# Editing a two-helix minibinder against a PIN domain-containing protein

The target is a bacterial PIN domain-containing protein, and the binder is a minibinder of 63 residues. The site poses a mixed chemical problem. Nonpolar target residues (Val21, Leu31, Ala35, Val38, Val78 and Phe82) call for greasy side chains, but they sit among serines and charged groups: Arg39 is positive, while Glu74 and Asp77 are negative. A binder must cover the first group without leaving the second poorly matched. Structures and outcomes alike were computed here; nothing was measured.

Target sequence: MSHAADSELVVVDASVAAMWVLSEAHSSSALSLAADWVRAEVQAIAPGFMLTEVTNAVYKRVRRGELSVSQAREALDVVLSFGVRLEESPDLHRRALDLAYRFNRPTPYDAHYLALAELHTCEVWTGDERLYNAVGPYFSWLRWVGTYQPTGNRPRER

Starting design: MKKEEKKKEEKEISAEELLELYMELLELYKENMKKSKDGKGYRRGKRIARKLERFIEALKKEL

Here is the predicted structure of the unmutated complex.
């Protein structure tokens, strides 16, 4: 394989990353996506605060008694080790602000994932169906984990 | 002798399916570790594999 600078990129948000280690409705699809990316040498990228959001998701499970602190630490360690490349730049923040305004987002956080994907001309995958329904018609490269169709598994939702 | 709960609609994924996917990921990372040409890539792959193995074992205990 040639060096990674020419490899395909994909943006992943915290909801998908949390599904890798927390049992959620679309965890099978999220894990299958991760496996596809490893096989195809696709590099996952995200804004730096993606890890903060994952930490929050894991901690909520501890607060609900669904994980021990030890299990939560292990889950977080797995996500941290998956090699998602974290990116930060003034251009990311400027573009996220513009997208949040243009698409009337109540907060700019989800727009950072969209902005990063736009800056790299790549797809972004989200587990957030509400985001997908709200802005998906405007971003053909925004994918929702619920539309993932691995061989032999086909969601029949529309 | 009785059937299990069928009220798992918010969890449409069986624990066995999740385990299979984690095992697949583990093997993929192990293969990447073996392909690594430098010590940094090998150590990273080993760290990932070890953490994933531990997580898989915890999941198995709940089955």
């Amino acid at each position: 394989m040639s060096h990674a600078a020419d490899s395909e990129l994909v943006v992943v948000d915290a909801s998908v990353a949390a599904m890798w280690v927390l049992s959620e409705a679309h965890s099978s699809s999220a894990l299958s996506l991760a496996a596809d990316w490893v096989r195809a040498e696709v590099q996952a990228i995200a804004p730096g605060f993606m890890l903060t959001e994952v930490t929050n998701a894991v901690y909520k499970r501890v607060r609900r008694g669904e994980l021990s602190v030890s299990q939560a630490r292990e889950a977080l360690d797995v996500v941290l080790s998956f090699g998602v490349r974290l990116e930060e730049s003034p251009d990311l923040h400027r573009r996220a602000l513009d997208l949040a305004y243009r698409f009337n987002r109540p907060t700019p956080y989800d727009a950072h994932y969209l902005a990063l994907a736009e800056l790299h001309t790549c797809e972004v995958w989200t587990g957030d169906e509400r985001l997908y329904n709200a802005v998906g018609p405007y971003f053909s490269w925004l994918r929702w984990v619920g539309t993932y169709q691995p061989t032999g598994n086909r969601p029949r939702e529309r | 002798m009785k059937k299990e709960e069928k009220k798992k609609e918010e969890k449409e994924i069986s624990a066995e399916e999740l385990l299979e996917l984690y095992m697949e990921l583990l093997e993929l990372y192990k293969e990447n570790m073996k392909k690594s040409k430098d010590g940094k890539g090998y150590r990273r792959g080993k760290r990932i594999a070890r953490k994933l193995e531990r997580f898989i074992e915890a999941l198995k205990k709940e089955l």

The starting design met this surface with a loop and two helices. From the loop, Ile13 touched Ala25, Ser27 and Ser28. Helix 1 ran along Leu31, Ala35 and Val38, and helix 2 covered Val21, Ala75, Val78 and Ser81. This design was the first current lead, and each variant below was compared with the lead of its moment.

## E24N/K51Y

This variant changed Glu24 on helix 1 to asparagine and Lys51 on helix 2 to tyrosine. The pair was predicted to be harmless, scoring about level with the starting design, which remained the current lead. In the lead, Glu24 formed a salt bridge with target Arg39, and Lys51 lay against target Asp77, its opposite in charge. Both edits removed a charge that suited its neighbor. The model did not place the variant reliably, so its new contacts are unknown, and the contacts do not explain why the loss cost so little.

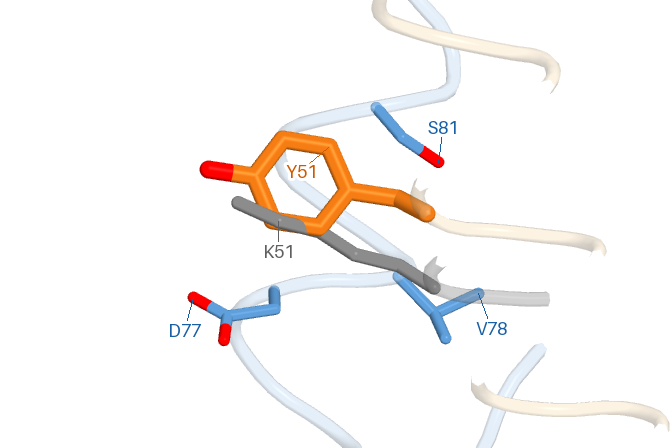
Close-up of K51Y, with the old side chain in gray, the new one in orange and target residues Asp77, Val78 and Ser81 in blue. Only one of the repeated predictions is pictured each time, with dashes for its possible hydrogen bonds; the description keeps to bonds found in a majority of the models.

## E10K/I13F/L52F

Two loop edits, E10K and I13F, were joined here by L52F on helix 2. Predicted affinity was essentially unchanged, and the starting design stayed in the lead. Lys10 came only loosely near target Ser23 and Glu24, where Glu10 had made no lasting contact. Phe13 lost the contacts that Ile13 had made with Ala25, Ser27 and Ser28. On helix 2, Leu52 had only grazed Val78, whereas Phe52 rested against Ser81 and Phe82. The gain at position 52 may have offset the loss at position 13, but the edits were not tested apart.

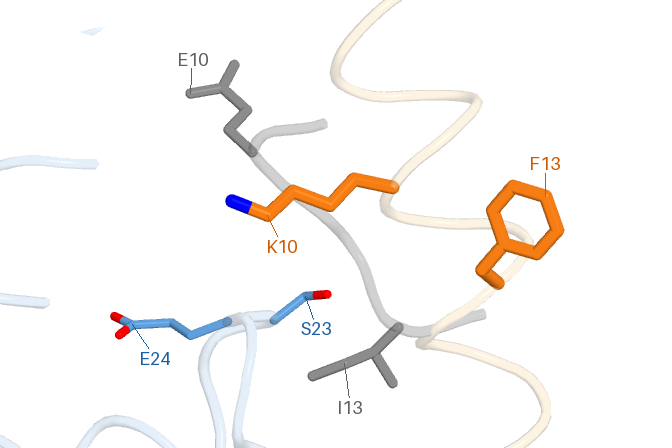
Close-up of I13F and E10K, the old binder laid onto the new pose, with target residues Ser23 and Glu24 drawn.

## Y22A/L25I/R54T

This variant combined two helix 1 edits, Y22A and L25I, with R54T on helix 2. It was predicted to be harmful, scoring below the starting design, which was kept. Tyr22 had hydrogen-bonded through its side chain to the backbone of target Trp20 while covering Leu31. Leu25 had sat against Ala34, Ala35 and Phe82, and Arg54 had lightly approached Glu74. Alanine has neither the polar group nor the ring of tyrosine, so Y22A probably gave up both of those contacts. No reliable pose was obtained, however, and the three edits cannot be ranked by blame.

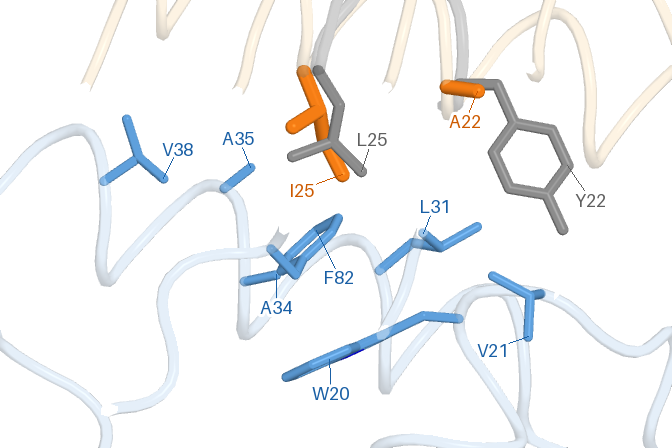
Close-up of L25I and Y22A, with target residues Trp20, Val21, Leu31, Ala34, Ala35, Val38 and Phe82 drawn.

## L28F

A single edit on helix 1 replaced Leu28 with phenylalanine. It was expected to enhance affinity by a large margin, and the variant became the current lead. Leu28 had touched target Ala35, Val38 and Arg39; Phe28 kept Ala35 and Arg39 but not Val38. The whole pose shifted as well. The backbone of Ile13 gained a hydrogen bond to Ser23, Leu18 reached Ser23, and Leu25 exchanged Ala35 for Leu31, while the salt bridge between Glu24 and Arg39 disappeared. Since Phe28 itself made no additional contacts, the benefit may owe as much to the new pose as to the aromatic ring.

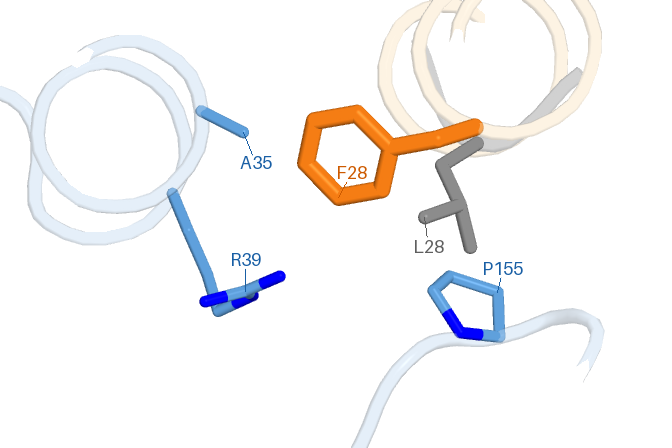
Close-up of L28F, the old binder laid onto the new pose, with target residues Ala35, Arg39 and Pro155 drawn.

## F55H/A58S/L59G

Three neighboring edits fell on helix 2: F55H, A58S and L59G. Predicted affinity decreased sharply, so the L28F variant remained in the lead. Phe55 had been surrounded by target Val21, Glu74, Ala75 and Val78. Ala58 had lain against Gln71 and Glu74, with its backbone hydrogen-bonded to Gln71, and Leu59 had made only slight contact with Gln71. Histidine is more polar than phenylalanine and likely a poorer match for the nonpolar part of this pocket. The variant had no dependable pose, though, and the other two edits may share the damage.

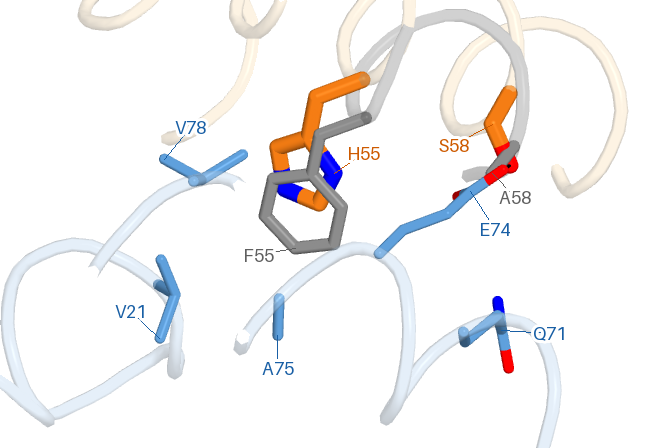
Close-up of F55H and A58S, with target residues Val21, Gln71, Glu74, Ala75 and Val78 drawn.

## L18F

Leu18, at the start of helix 1, was changed to phenylalanine with nothing else altered. This was predicted to be strongly harmful, and the lead did not change. The local contacts would have suggested otherwise: Leu18 had touched only target Ser23, while Phe18 reached Val21, Leu22, Ser23 and Ser27. Elsewhere, Leu25 lost Leu31, and Arg47 lost both its hydrogen bond to the backbone of Ser81 and its contact with that residue. Those distant losses may matter, but the contacts do not clearly account for so large a drop.

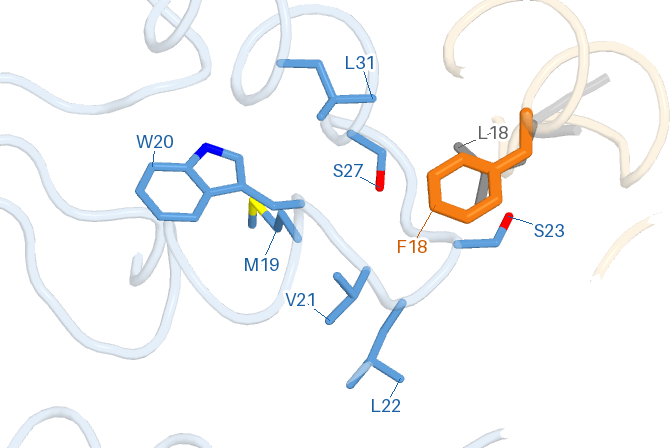
Close-up of L18F, with target residues Met19, Trp20, Val21, Leu22, Ser23, Ser27 and Leu31 drawn.

## L18F/Y22Q/G41K

Here L18F was combined with Y22Q on helix 1 and G41K on helix 2. The combination was expected to enhance affinity, scoring above the L28F variant and replacing it as the current lead. Phe18 made the same four contacts as it had alone, and the losses at Leu25 and Arg47 recurred. Gln22 preserved the side-chain hydrogen bond to the backbone of target Trp20 but gave up Leu31. Position 41, which had touched nothing as glycine, now supplied a lysine that formed a salt bridge with target Glu41, a plain match of opposite charges. Because L18F alone had scored far lower, the benefit seems to depend on Y22Q, G41K or both, though which one is unresolved.

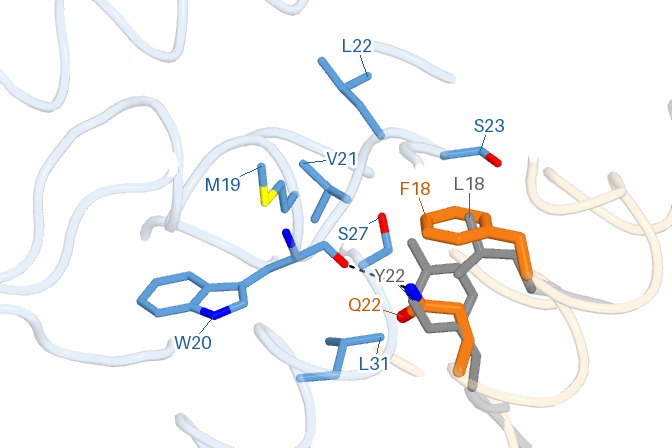
Close-up of L18F and Y22Q, with target residues Met19, Trp20, Val21, Leu22, Ser23, Ser27 and Leu31 drawn.

## E10G

The loop residue Glu10 was replaced by glycine. The edit was predicted to be neutral, and the lead was retained. Neither residue held a lasting contact with the target, which fits the flat result. The one recorded change was a new hydrogen bond from Arg44 of the binder to the backbone of target Phe82, and it brought no visible predicted advantage.

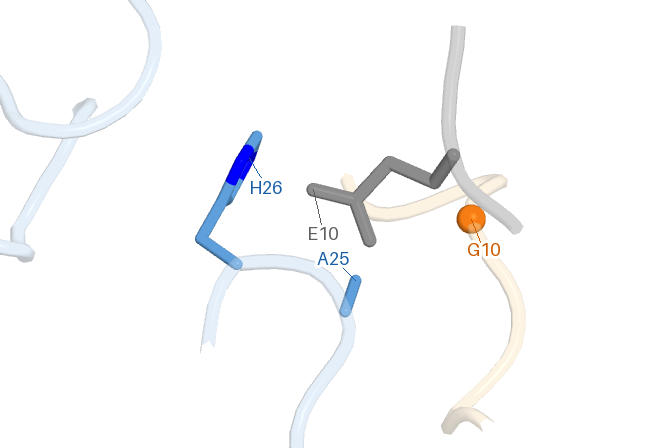
Close-up of E10G, with target residues Ala25 and His26 drawn.

## L52R

On helix 2, Leu52 became arginine. This single edit was expected to reduce affinity greatly, and the lead stood. Leu52 had rested against target Val78; Arg52 still touched Val78 and added Phe82. Yet the salt bridges from Lys41 to Glu41 and from Lys51 to Asp77 both vanished, as did the contact between Ile48 and Phe82. A likely reason is that a positive charge is poorly suited to a nonpolar patch, even when the side chain is long enough to touch it.

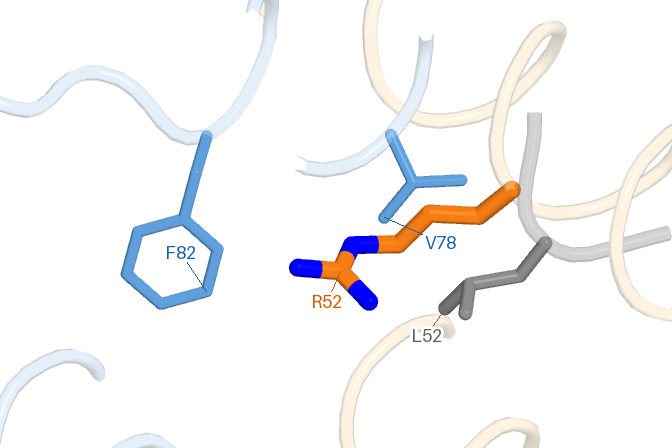
Close-up of L52R, with target residues Val78 and Phe82 drawn.

## F28Y/A58D

This variant paired F28Y on helix 1 with A58D on helix 2. It scored far below the current lead, which was kept. Tyr28 gained a hydrogen bond to target Arg39 and still touched Ala35, but it lost Val38. Asp58 gave up the backbone hydrogen bond to Gln71 and placed a negative charge close to target Glu74, also negative. That repulsion is a plausible source of the predicted loss, although F28Y was not tested separately. Lys41 also lost its salt bridge with Glu41.

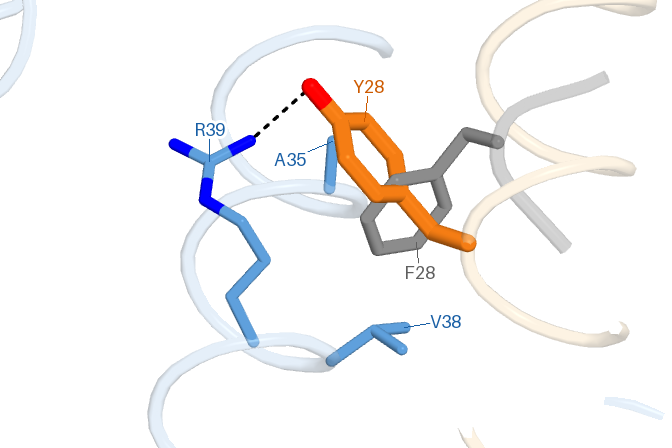
Close-up of F28Y, with target residues Ala35, Val38 and Arg39 drawn.

## F28L/A58V/E62S

Position 28 returned to leucine while A58V and E62S altered helix 2. The result was predicted to be harmless, about equal to the lead, which did not change. Leu28 touched the same target residues as Phe28: Ala35, Val38 and Arg39. Val58 lost the backbone hydrogen bond to Gln71 but lay against Gln71 and Glu74, and Ser62 exchanged Glu62's contact with Gln71 for a hydrogen bond. Such largely conserved contacts fit the even score, but compensation among the three edits cannot be excluded.

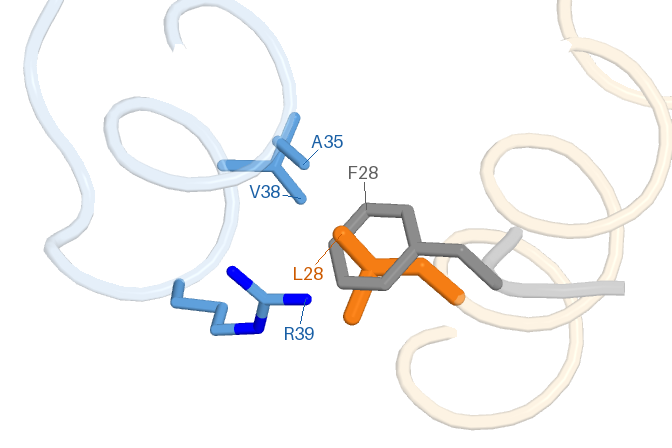
Close-up of F28L, with target residues Ala35, Val38 and Arg39 drawn.

## F18L/K41Y/L52Y

F18L on helix 1 was tested together with K41Y and L52Y on helix 2. Predicted affinity fell heavily, leaving the lead in place. Leu18 kept target Leu22 and Ser23 but lost Val21 and Ser27. Tyr41 touched Val38 and Glu41 without the salt bridge that lysine had made. Tyr52 gained a hydrogen bond to the backbone of Trp20 and lay against Leu31, Val78 and Phe82. The pose shifted, costing the backbone hydrogen bond from Ile13 to Ser23. The lost charge pairing at position 41 may have contributed, but the edits cannot be separated.

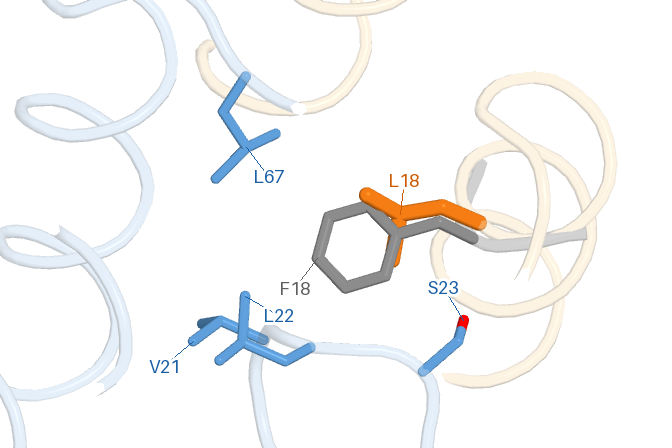
Close-up of F18L, the old binder laid onto the new pose, with target residues Val21, Leu22, Ser23 and Leu67 drawn.

## Y29W/I48Q

Y29W on helix 1 and I48Q on helix 2 were introduced together. The pair was predicted to be very harmful, and the lead remained. Trp29 left target Val38 for Phe82. Gln48 kept Ser81 and hydrogen-bonded to its backbone, but lost the contact with Phe82 that Ile48 had made. Lys51 also lost its salt bridge with Asp77. Polar glutamine is probably a weaker partner than isoleucine for the Phe82 ring, though Y29W may be equally responsible.

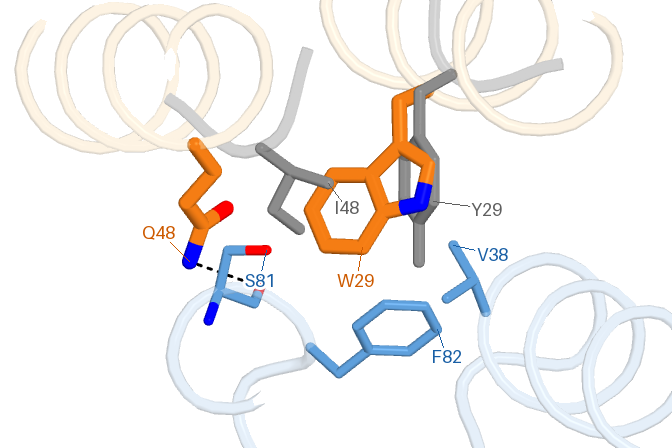
Close-up of I48Q and Y29W, with target residues Val38, Ser81 and Phe82 drawn.

## I13M/F28L/F55H

This variant joined I13M in the loop, F28L on helix 1 and F55H on helix 2. It was expected to reduce affinity severely, so the lead was unchanged. Met13 touched Ser27 and Ser28 but lost the backbone hydrogen bond to Ser23. Leu28 kept Ala35 and Arg39 without Val38. His55 formed a side-chain hydrogen bond to the backbone of Val21 and kept Ala75 and Val78, yet no longer lay against Val21 or Glu74. Replacing a nonpolar ring with a more polar one is again a reasonable suspect, but the variant does not isolate it.

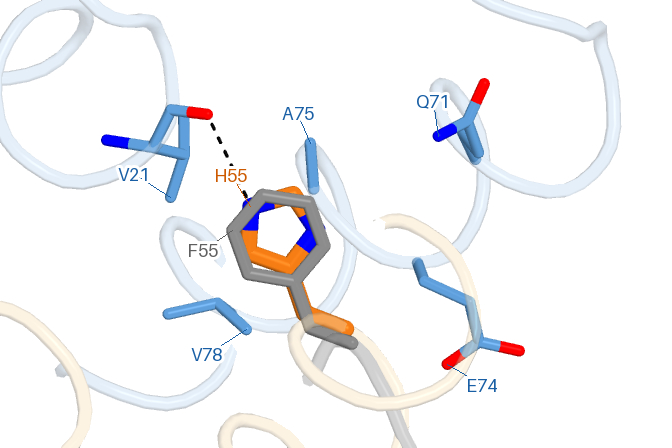
Close-up of F55H, with target residues Val21, Gln71, Glu74, Ala75 and Val78 drawn.

## I13P/I48V

I13P in the loop accompanied I48V on helix 2. Predicted affinity increased, and this variant became the current lead. Pro13 kept the backbone hydrogen bond to target Ser23, although it lost Glu24. Val48, smaller but still nonpolar, kept both Ser81 and Phe82. With a shift in pose, Lys7 came to rest against Trp144, and Glu10 gained both contact and a hydrogen bond with His26. These added loop contacts may underlie the improvement, but the two edits were not scored individually.

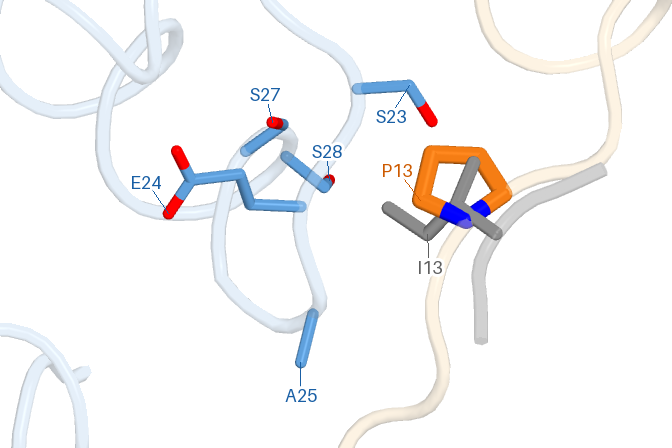
Close-up of I13P, with target residues Ser23, Glu24, Ala25, Ser27 and Ser28 drawn.

## P13A/A58I

Pro13 was changed to alanine, and Ala58 on helix 2 to isoleucine. The variant scored below the lead and was predicted to be harmful, so the lead was kept. Ala13 had no lasting contact with the target, and although Ser14 gained a hydrogen bond to Ser23, the contacts of Lys7 with Trp144 and of Glu10 with His26 were lost. Ile58 still touched Gln71 and Glu74 but lacked the backbone hydrogen bond to Gln71. The loss of loop contacts is a plausible cause; the share due to the bulkier residue 58 is unknown.

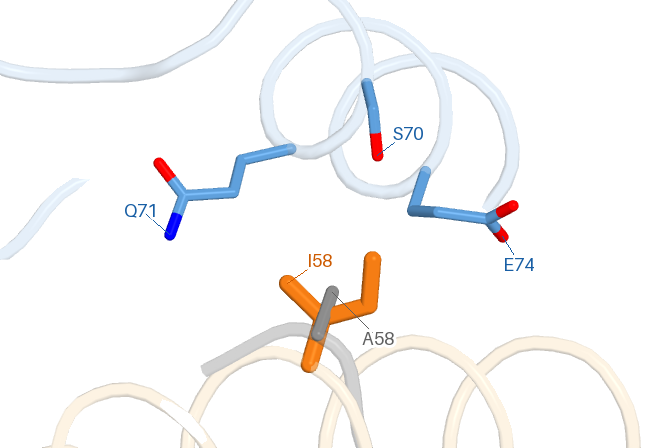
Close-up of A58I, with target residues Ser70, Gln71 and Glu74 drawn.

## The best design overall

The I13P/I48V variant finished as the best design, predicted to bind far better than the starting design. It carries I13P, L18F, Y22Q, L28F, G41K and I48V.

Final design: MKKEEKKKEEKEPSAEEFLELQMELLEFYKENMKKSKDGKKYRRGKRVARKLERFIEALKKEL

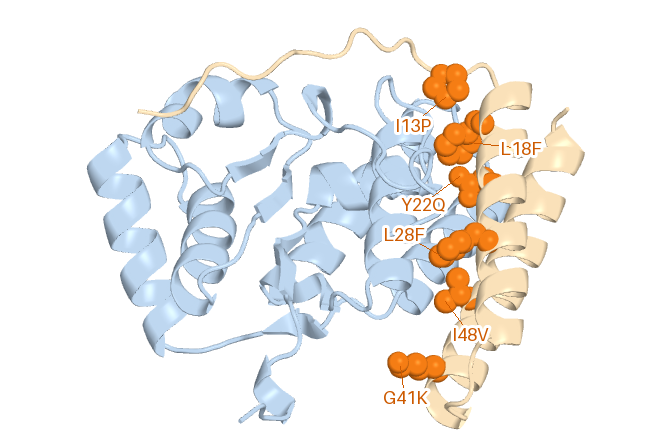
The whole final complex, target in pale blue and binder in pale orange, with the side chains that differ from the start shown as orange spheres.

## What this target wants from a binder

The predictions favor a nonpolar core with matched charges around it. On helix 2, position 55 is best kept as phenylalanine against Val21, Ala75 and Val78: both variants with histidine there scored far lower, though always alongside other edits. Position 52 favors leucine near Val78, and arginine is the clearest thing to avoid, having failed in the model on its own. Position 48 suits isoleucine or valine beside Phe82.

On helix 1, phenylalanine at position 28 brought a large predicted gain, yet leucine was later tolerated in company, so the preference depends on context. Phenylalanine at position 18 was predicted to help only alongside Gln22 and Lys41. Position 22 benefits from a side chain that can hydrogen-bond to the backbone of Trp20.

Around the core, the best model pairs Lys41 with Glu41, Lys51 with Asp77 and Arg54 with Glu74. Position 58 is safest as small alanine, and an acid there risks repulsion from Glu74. In the loop, proline at position 13 accompanied useful contacts from Lys7 and Glu10, although its own effect was never isolated.